# A helical minibinder on a cupin domain

The target was a cupin domain-containing protein, and the binder was a helical miniprotein of 71 residues.

Target sequence: MSEQALTHTFARDRQRGIPNSDLPFLLWKNRLPEDARAGEAACRLFERNGWTGTWVYTVFPFWHFHTKGHEVLACVSGHAVIGFGGDSGITAKIEVGDVCIVPAGVGHKRISASTDFRMAGGYPPGQDGDINHPGDLADHVIEDALAQVALPTTDPVTGEAWTAWLR

Starting design: MSKKEERKKKRRLRKEIKEMLEVLLNSPEMSEEEKEKYRELMKMLEKNEGEDGITLRKLKKIWKYLAKFFR

A model of the two together, with the target as the first chain:
């Protein structure tokens, strides 16, 4: 599996109202172990490695972000093109086995996908995927919420200590 | 919330609901029974497009119902 993530940091998108983050979005291609490339298996992997609140769903087809949690997303079926970071951000082609880490605040949306596209997801302990639309919350509410989101302590795929965002 | 802000939110929710319904209607994982419900919701939205016949409260309820399949 690839040890090197694609990384990208997204500045705040004031026009769309997406806070984004100084923490980088991370994408590993083909990172899930073969035996974790199904929804329940991916969720069990994340849980074994200390990530919680796991789910198997698809991604909203409109911009949204979370203020109460960092999020792991792993493709377990189909494929998609997903936007990250708002209009000035990036798009990424997501295929089975790919894993993303989406920092709290980073906007994302499903742009296109196969009909069978599914992702498994989860959050560090005590965090969750609250759903926020751009422009709905005042800036200070967003800033206060994001300030309370602790860094992950473990890698959701390997279980090793989380070092990707350490400086 | 002002009437202008309410109309803008209604338009956003109607668009998002239609987008979610399109995703669900094309999903092989949804039963035919569930798809019939989604088709009925789509028809209701189309008949009431541009009208004040659907309240913001009802749109939010529909949105939450569909959102359970997305993150």
């Amino acid at each position: 599996m690839s040890e090197q993530a694609l990384t990208h940091t997204f500045a705040r998108d004031r026009q769309r109202g997406i806070p984004n983050s100084d923490l980088p979005f991370l994408l590993w291609k083909n990172r899930l172990p073969e035996d974790a490339r199904a929804g329940e298996a991916a969720c069990r992997l994340f849980e074994r490695n200390g990530w919680t609140g796991t789910w198997v769903y698809t991604v909203f087809p409109f911009w949204h972000f979370h203020t109460k949690g960092h999020e792991v997303l792993a493709c377990v079926s189909g494929h998609a093109v997903i936007g990250f970071g708002g209009d000035s951000g990036i798009t990424a082609k997501i295929e089975v086995g790919d894993v993303c880490i989406v920092p709290a605040g980073v906007g994302h949306k499903r742009i296109s996908a196969s009909t069978d596209f599914r992702m498994a997801g989860g959050y560090p302990p005590g965090q969750d995927g609250d759903i926020n639309h751009p422009g709905d919350l005042a800036d200070h509410v967003i800033e206060d919420a994001l300030a309370q989101v602790a860094l992950p302590t473990t890698d959701p795929v390997t279980g090793e200590a989380w070092t990707a965002w350490l400086r | 919330m002002s009437k202008k802000e309410e109309r803008k939110k209604k338009r956003r929710l109607r668009k998002e609901i239609k987008e979610m319904l399109e995703v669900l209607l094309n999903s092989p994982e949804m039963s035919e029974e569930e798809k019939e419900k989604y088709r009925e919701l789509m028809k209701m939205l189309e008949k009431n497009e541009g009208e004040d016949g659907i309240t913001l409260r009802k749109l939010k309820k529909i949105w939450k119902y569909l959102a359970k399949f997305f993150r």

All structures and outcomes here were computed, and none was measured in an experiment.

The starting design lay against a surface made mostly of loops. On the binder's first helix, R12 and E16 met target H133, R12 formed a salt bridge with target D136, and E16, E19 and M20 covered the target's F60–P61–F62 stretch. Binder V23 touched target R110. In the loop that followed, P28 rested on target T115 and D116, while E29 paired with target R118.

From the binder's third helix, W63 and A67 contacted target F60, with W63 also reaching F62 and H133. The last residues, F69, F70 and R71, ran alongside the target's W55–H64 segment, joined to it by packing and backbone hydrogen bonds.

Each variant carried one substitution in the binder and was compared with the current lead, the best design up to that point.

## S27D

With S27D, binding to the target probably persisted unchanged. The loop serine had only grazed target T115, whereas the aspartate formed a salt bridge with target R118. Other contacts shifted, including the loss of binder E29's packing against that same arginine. An exposed ion pair often adds little, especially when its partner is already served by another acid. The starting design remained the lead.

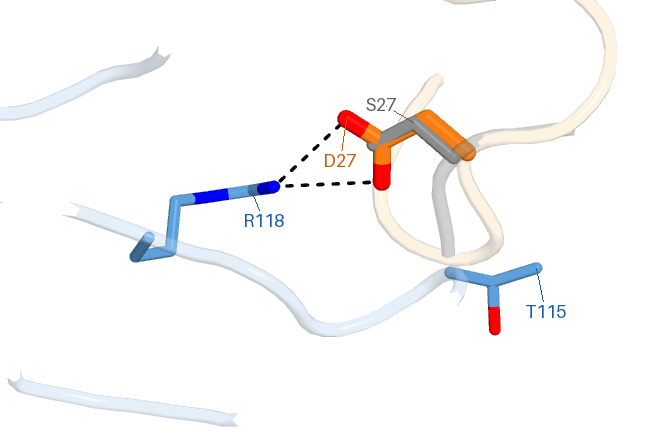
S27D beside target T115 and R118, with the old side chain in gray, the new one in orange and target residues in blue. Throughout, dashed lines are the polar contacts of just the one model drawn; the description keeps to bonds found in a majority of the models.

## F70G

F70G seemed to hurt predicted binding severely. The phenylalanine, just beyond the third helix, had lain across target T58, V59, F60 and P61, and without it no reliable bound arrangement was found. Glycine both removes a broad nonpolar surface and loosens the backbone, and either could have unsettled the binder's tail.

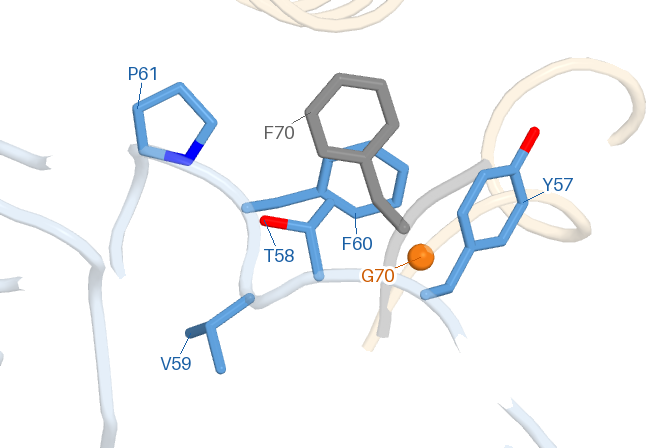
F70G with target residues Y57 through P61.

## F69Y

Against the current lead, F69Y likely tied on binding. Position 69, at the end of the third helix, kept its backbone hydrogen bond to target T58. The tyrosine also packed on target Y57, but binder R71 lost its contact with that ring, so the change may have amounted to an exchange of partners. It was not retained.

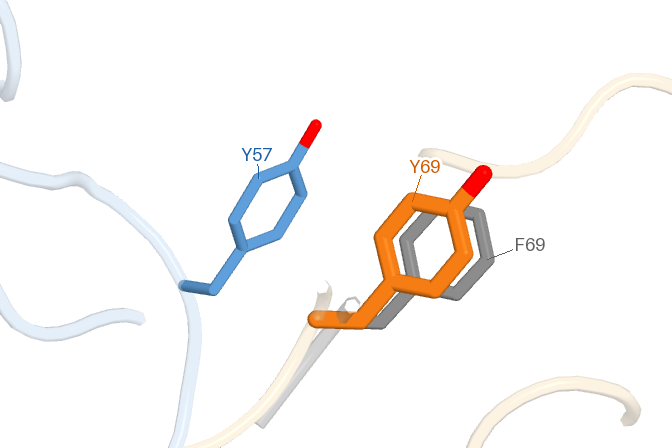
F69Y next to target Y57.

## A67I

The binder bearing A67I underperformed the current lead in the prediction. Like the alanine, the isoleucine touched target F60, and it also reached I131. However, binder W63 lost contact with target F60, binder F70 with target V59, and binder R71 its hydrogen bond to target H64. The branched side chain apparently acted as a wedge, gaining a contact at its neighbors' expense.

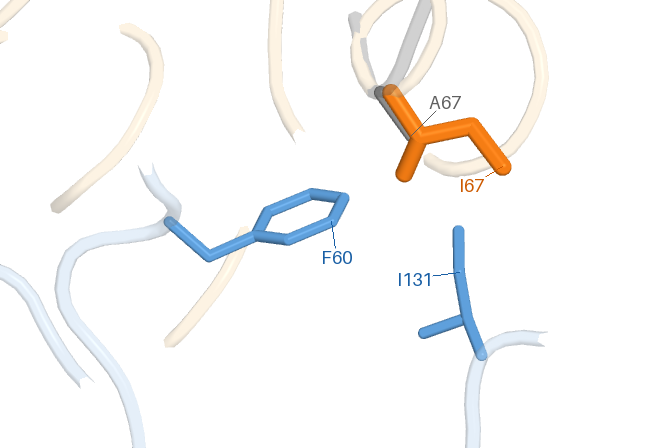
A67I with target F60 and I131.

## E16D

The E16D variant was predicted to be an impaired binder. Glutamate had projected from the first helix to pack on target F62 and H133 and to hydrogen-bond with the histidine. Aspartate preserved the charge, the hydrogen bond and the F62 contact, but no longer packed on H133. Being one methylene shorter, it probably covered this site less well.

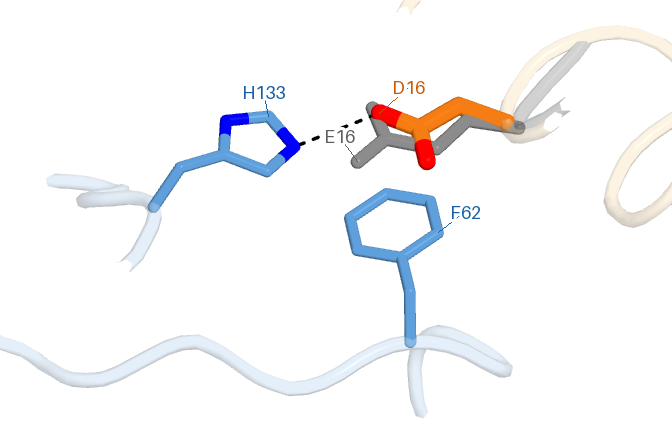
E16D with target F62 and H133.

## F70I

With F70I, binding probably deteriorated sharply. As with glycine, the model could not place the binder with confidence. Hydrophobic character alone therefore seemed insufficient at position 70. A flat aromatic ring can spread along target T58 through P61 in a way that a compact, β-branched side chain presumably could not.

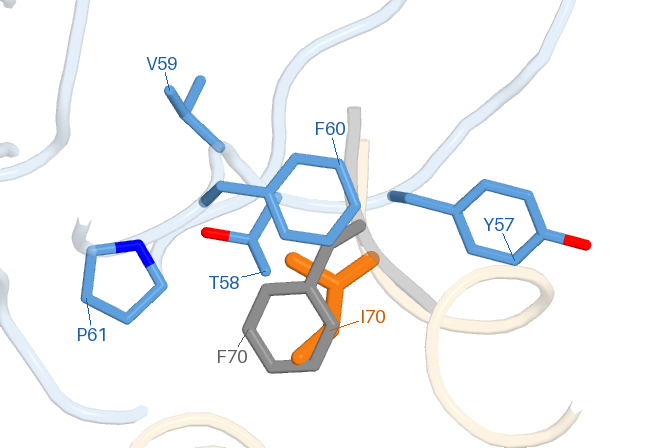
F70I with the target segment from Y57 to P61.

## R71P

R71P appeared to do great harm to predicted binding, leaving no trustworthy model of the complex. The terminal arginine had packed on target W55 and Y57, while its backbone had hydrogen-bonded to target T58, F60 and H64. Proline lacks an amide hydrogen and restricts the chain's geometry, so it plausibly disrupted this pairing as well as removing the long side chain.

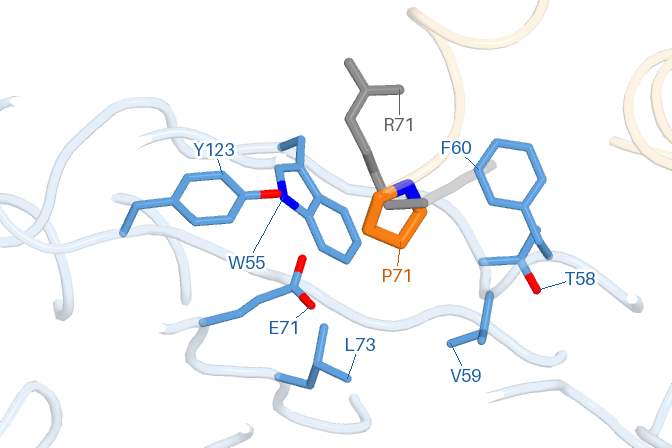
Binder substitution R71P among target residues including W55, T58, F60 and Y123.

## F69S

Compared with the current lead, F69S likely made no difference to binding. Serine maintained the backbone hydrogen bond to target T58, and elsewhere binder R12 gained a hydrogen bond to target H133. The ring at position 69 had not packed on the target in this lead, which may explain why it was dispensable when its neighbor at 70 was not. The lead stayed as it was.

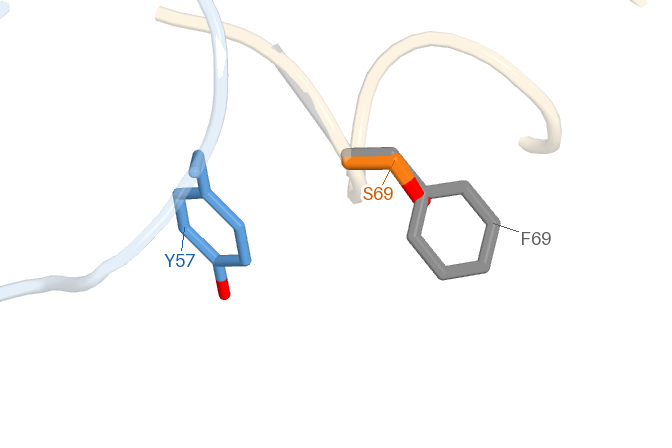
F69S near target Y57.

## M20L

The binder bearing M20L was predicted to perform like the current lead. Methionine in the first helix had packed on target F60 and F62; leucine did the same and also touched P61. Both are nonpolar and of similar size, and this aromatic patch seemed to accept either. Methionine was kept.

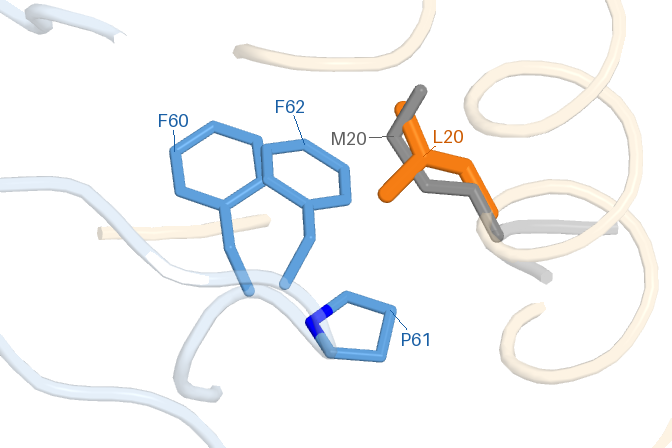
M20L against target F60, P61 and F62.

## E16Y

The computed verdict on E16Y was a weaker binder. Tyrosine still packed on target F62 and H133 but made no hydrogen bond to the histidine, and binder R12 lost its packing there too. Aspartate had kept the hydrogen bond without the full packing, and tyrosine did the reverse. Together they suggested that the site needed both.

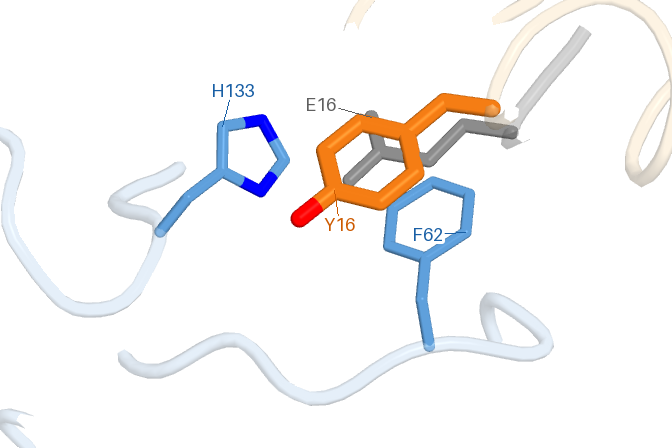
E16Y with target F62 and H133.

## P28R

With P28R, binding to the target probably improved. Proline in the binder's loop had rested on target T115 and D116. Arginine gave up the D116 contact but kept the packing on T115 and formed a backbone-to-backbone hydrogen bond with it, while binder V23 gained contact with target P61. No salt bridge appeared at position 28, so the benefit more likely came from a backbone freed of proline's constraints and able to donate a hydrogen bond. This variant became the current lead.

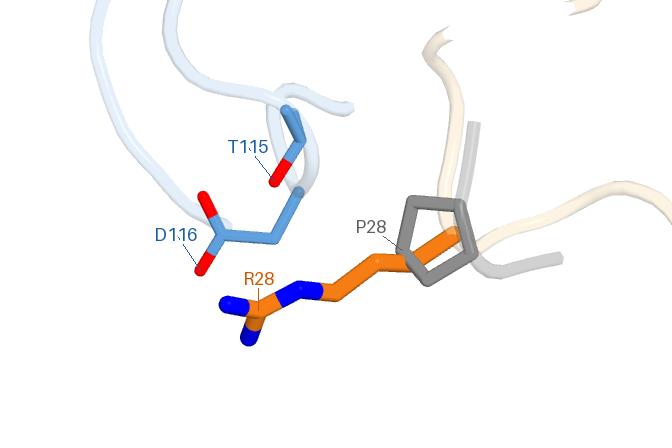
P28R beside target T115 and D116.

## R71H

R71H, added to P28R, seemed to help predicted binding. Histidine retained the packing on target W55 and the backbone hydrogen bonds to target T58, F60 and H64, all of which the proline variant had failed to establish reliably. It no longer touched target Y57, which instead gained a hydrogen bond with binder S27 and packing from binder E29 and M30. The compact ring may have left room for the binder's loop to close on that tyrosine. P28R/R71H became the current lead.

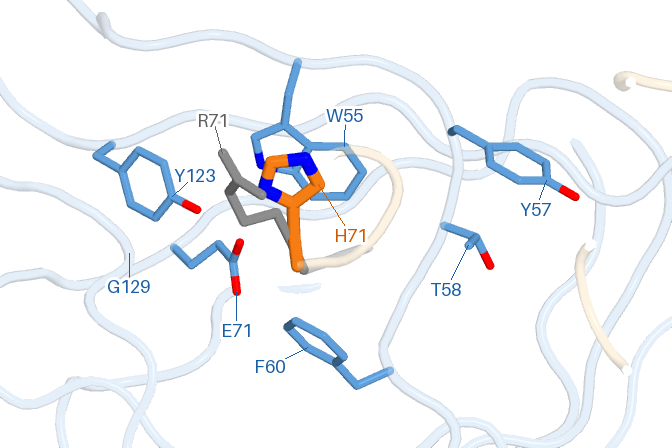
Binder substitution R71H among target residues including W55, Y57, T58, F60 and Y123.

## S27W

Set against the new lead, S27W likely tied on binding. Tryptophan replaced the serine's hydrogen bond to target Y57 with packing on target Y57, T58 and R118 and a hydrogen bond to the backbone of F117. Binder H71 also gained contacts with target Y57 and Y123, but binder E29 and M30 both left Y57. Gains and losses apparently balanced, and serine was kept.

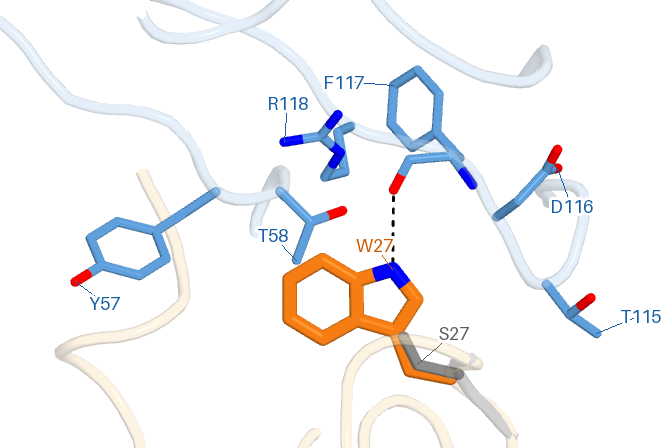
S27W with target Y57, T58 and T115 through R118.

## E16A

The binder bearing E16A fell far below the current lead in predicted binding. Alanine still touched target F62 but lost both the packing and the hydrogen bond with H133. Binder R12 also stopped packing on target H133, and binder E19 on target P61. The glutamate thus seemed to help seat this whole stretch of the first helix.

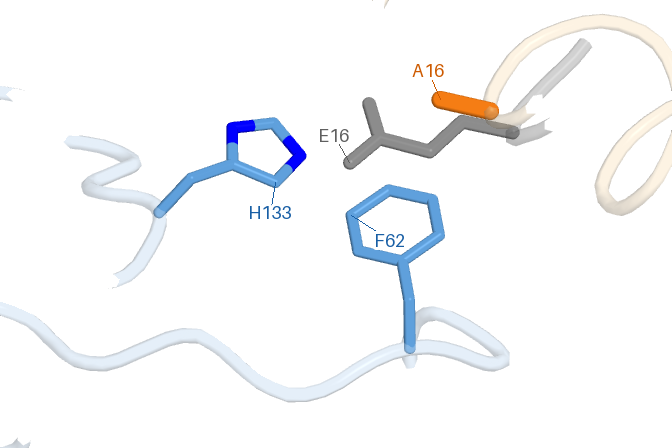
E16A with target F62 and H133.

## R28Q

R28Q was computed to be an equivalent binder. Glutamine preserved the backbone hydrogen bond and packing with target T115 and also touched D116. Since removing the positive charge cost nothing evident, the earlier gain was more plausibly due to replacing proline than to any special property of arginine. R28 stayed in the lead.

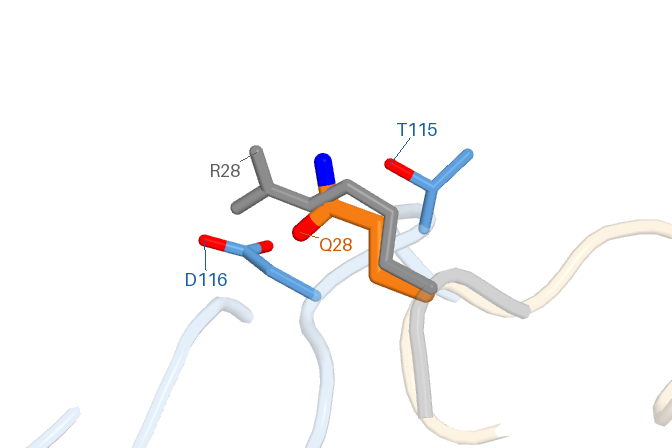
R28Q beside target T115 and D116.

## S27Y

With S27Y, binding probably stayed much the same. Tyrosine gave up the serine's hydrogen bond to target Y57, packed on target Y57 and D116, and hydrogen-bonded to R118. Meanwhile binder E29 lost its packing on target Y57 and R118, and binder M30 lost its own on Y57. Like tryptophan, this large residue seemed to take over surface its neighbors had already covered, and it was not adopted.

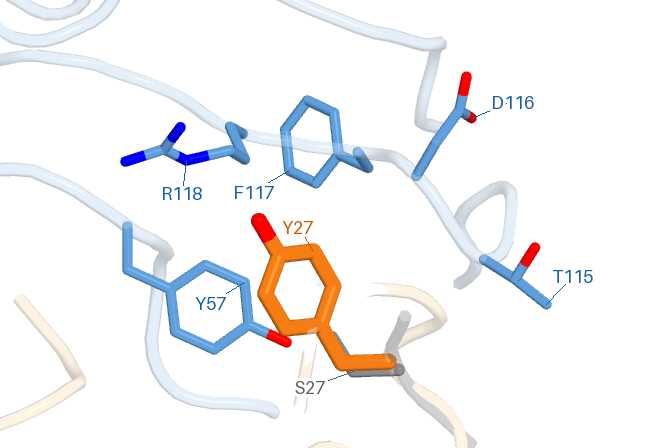
S27Y with target Y57 and T115 through R118.

## F69R

F69R seemed not to matter for predicted binding. In the current lead, F69 packed on target Y57 and made the backbone hydrogen bond to T58. Arginine kept the packing but lost the hydrogen bond. That bond may have been expendable because binder H71 still paired with the same target segment. The lead was unchanged.

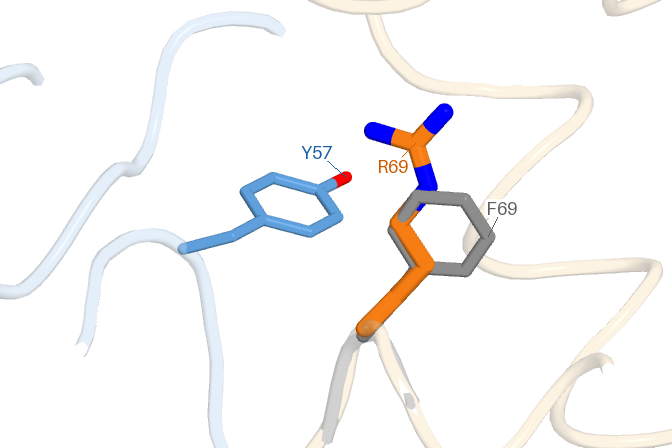
F69R next to target Y57.

## E16R

Against the current lead, E16R likely lost on binding. Arginine packed on target F62 and H133 and hydrogen-bonded to H133, just as glutamate had, so its own contacts did not explain the decline. Elsewhere, binder E19 lost its packing on target P61, and binder E29 on target R118. A longer, positive side chain one helical turn from binder R12 may have disturbed how the helix sat. Glutamate was retained.

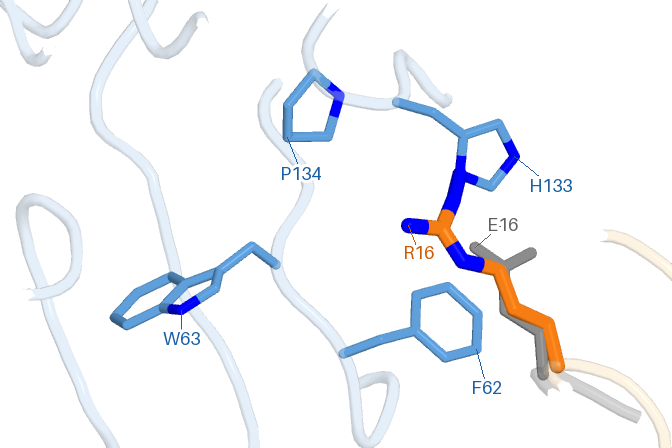
E16R with target F62, W63, H133 and P134.

## The final design

The best design was P28R/R71H. It was predicted to bind better than the starting design, and its interface was modelled with confidence.

Final sequence: MSKKEERKKKRRLRKEIKEMLEVLLNSREMSEEEKEKYRELMKMLEKNEGEDGITLRKLKKIWKYLAKFFH

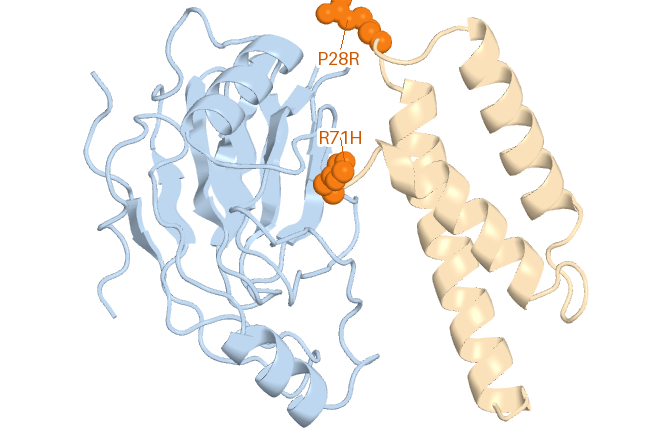
The final complex, with the target in pale blue, the binder in pale orange and the side chains that differ from the start as orange spheres.

## What the predictions favored

The predictions favored a binder anchored at its tail and first helix. At the tail, position 70 called for phenylalanine's broad ring across target T58 through P61, and neither glycine nor isoleucine could stand in. Position 71 needed a backbone able to hydrogen-bond with target T58, F60 and H64. Histidine against target W55 was preferred to arginine, and proline was to be avoided. Nearby, a small residue at 67 fared better than a bulky, branched one.

On the first helix, glutamate at 16 surpassed every replacement tried, apparently combining the right reach, charge and hydrogen bonding for target F62 and H133. Position 20 accepted methionine or leucine against the target's aromatic patch. In the loop, position 28 was best served by a residue whose backbone could pair with target T115, such as arginine or glutamine in place of proline.

Positions 27 and 69 tolerated small, aromatic and charged residues alike. Adding contacts there brought no predicted advantage, probably because new contacts tended to displace existing ones.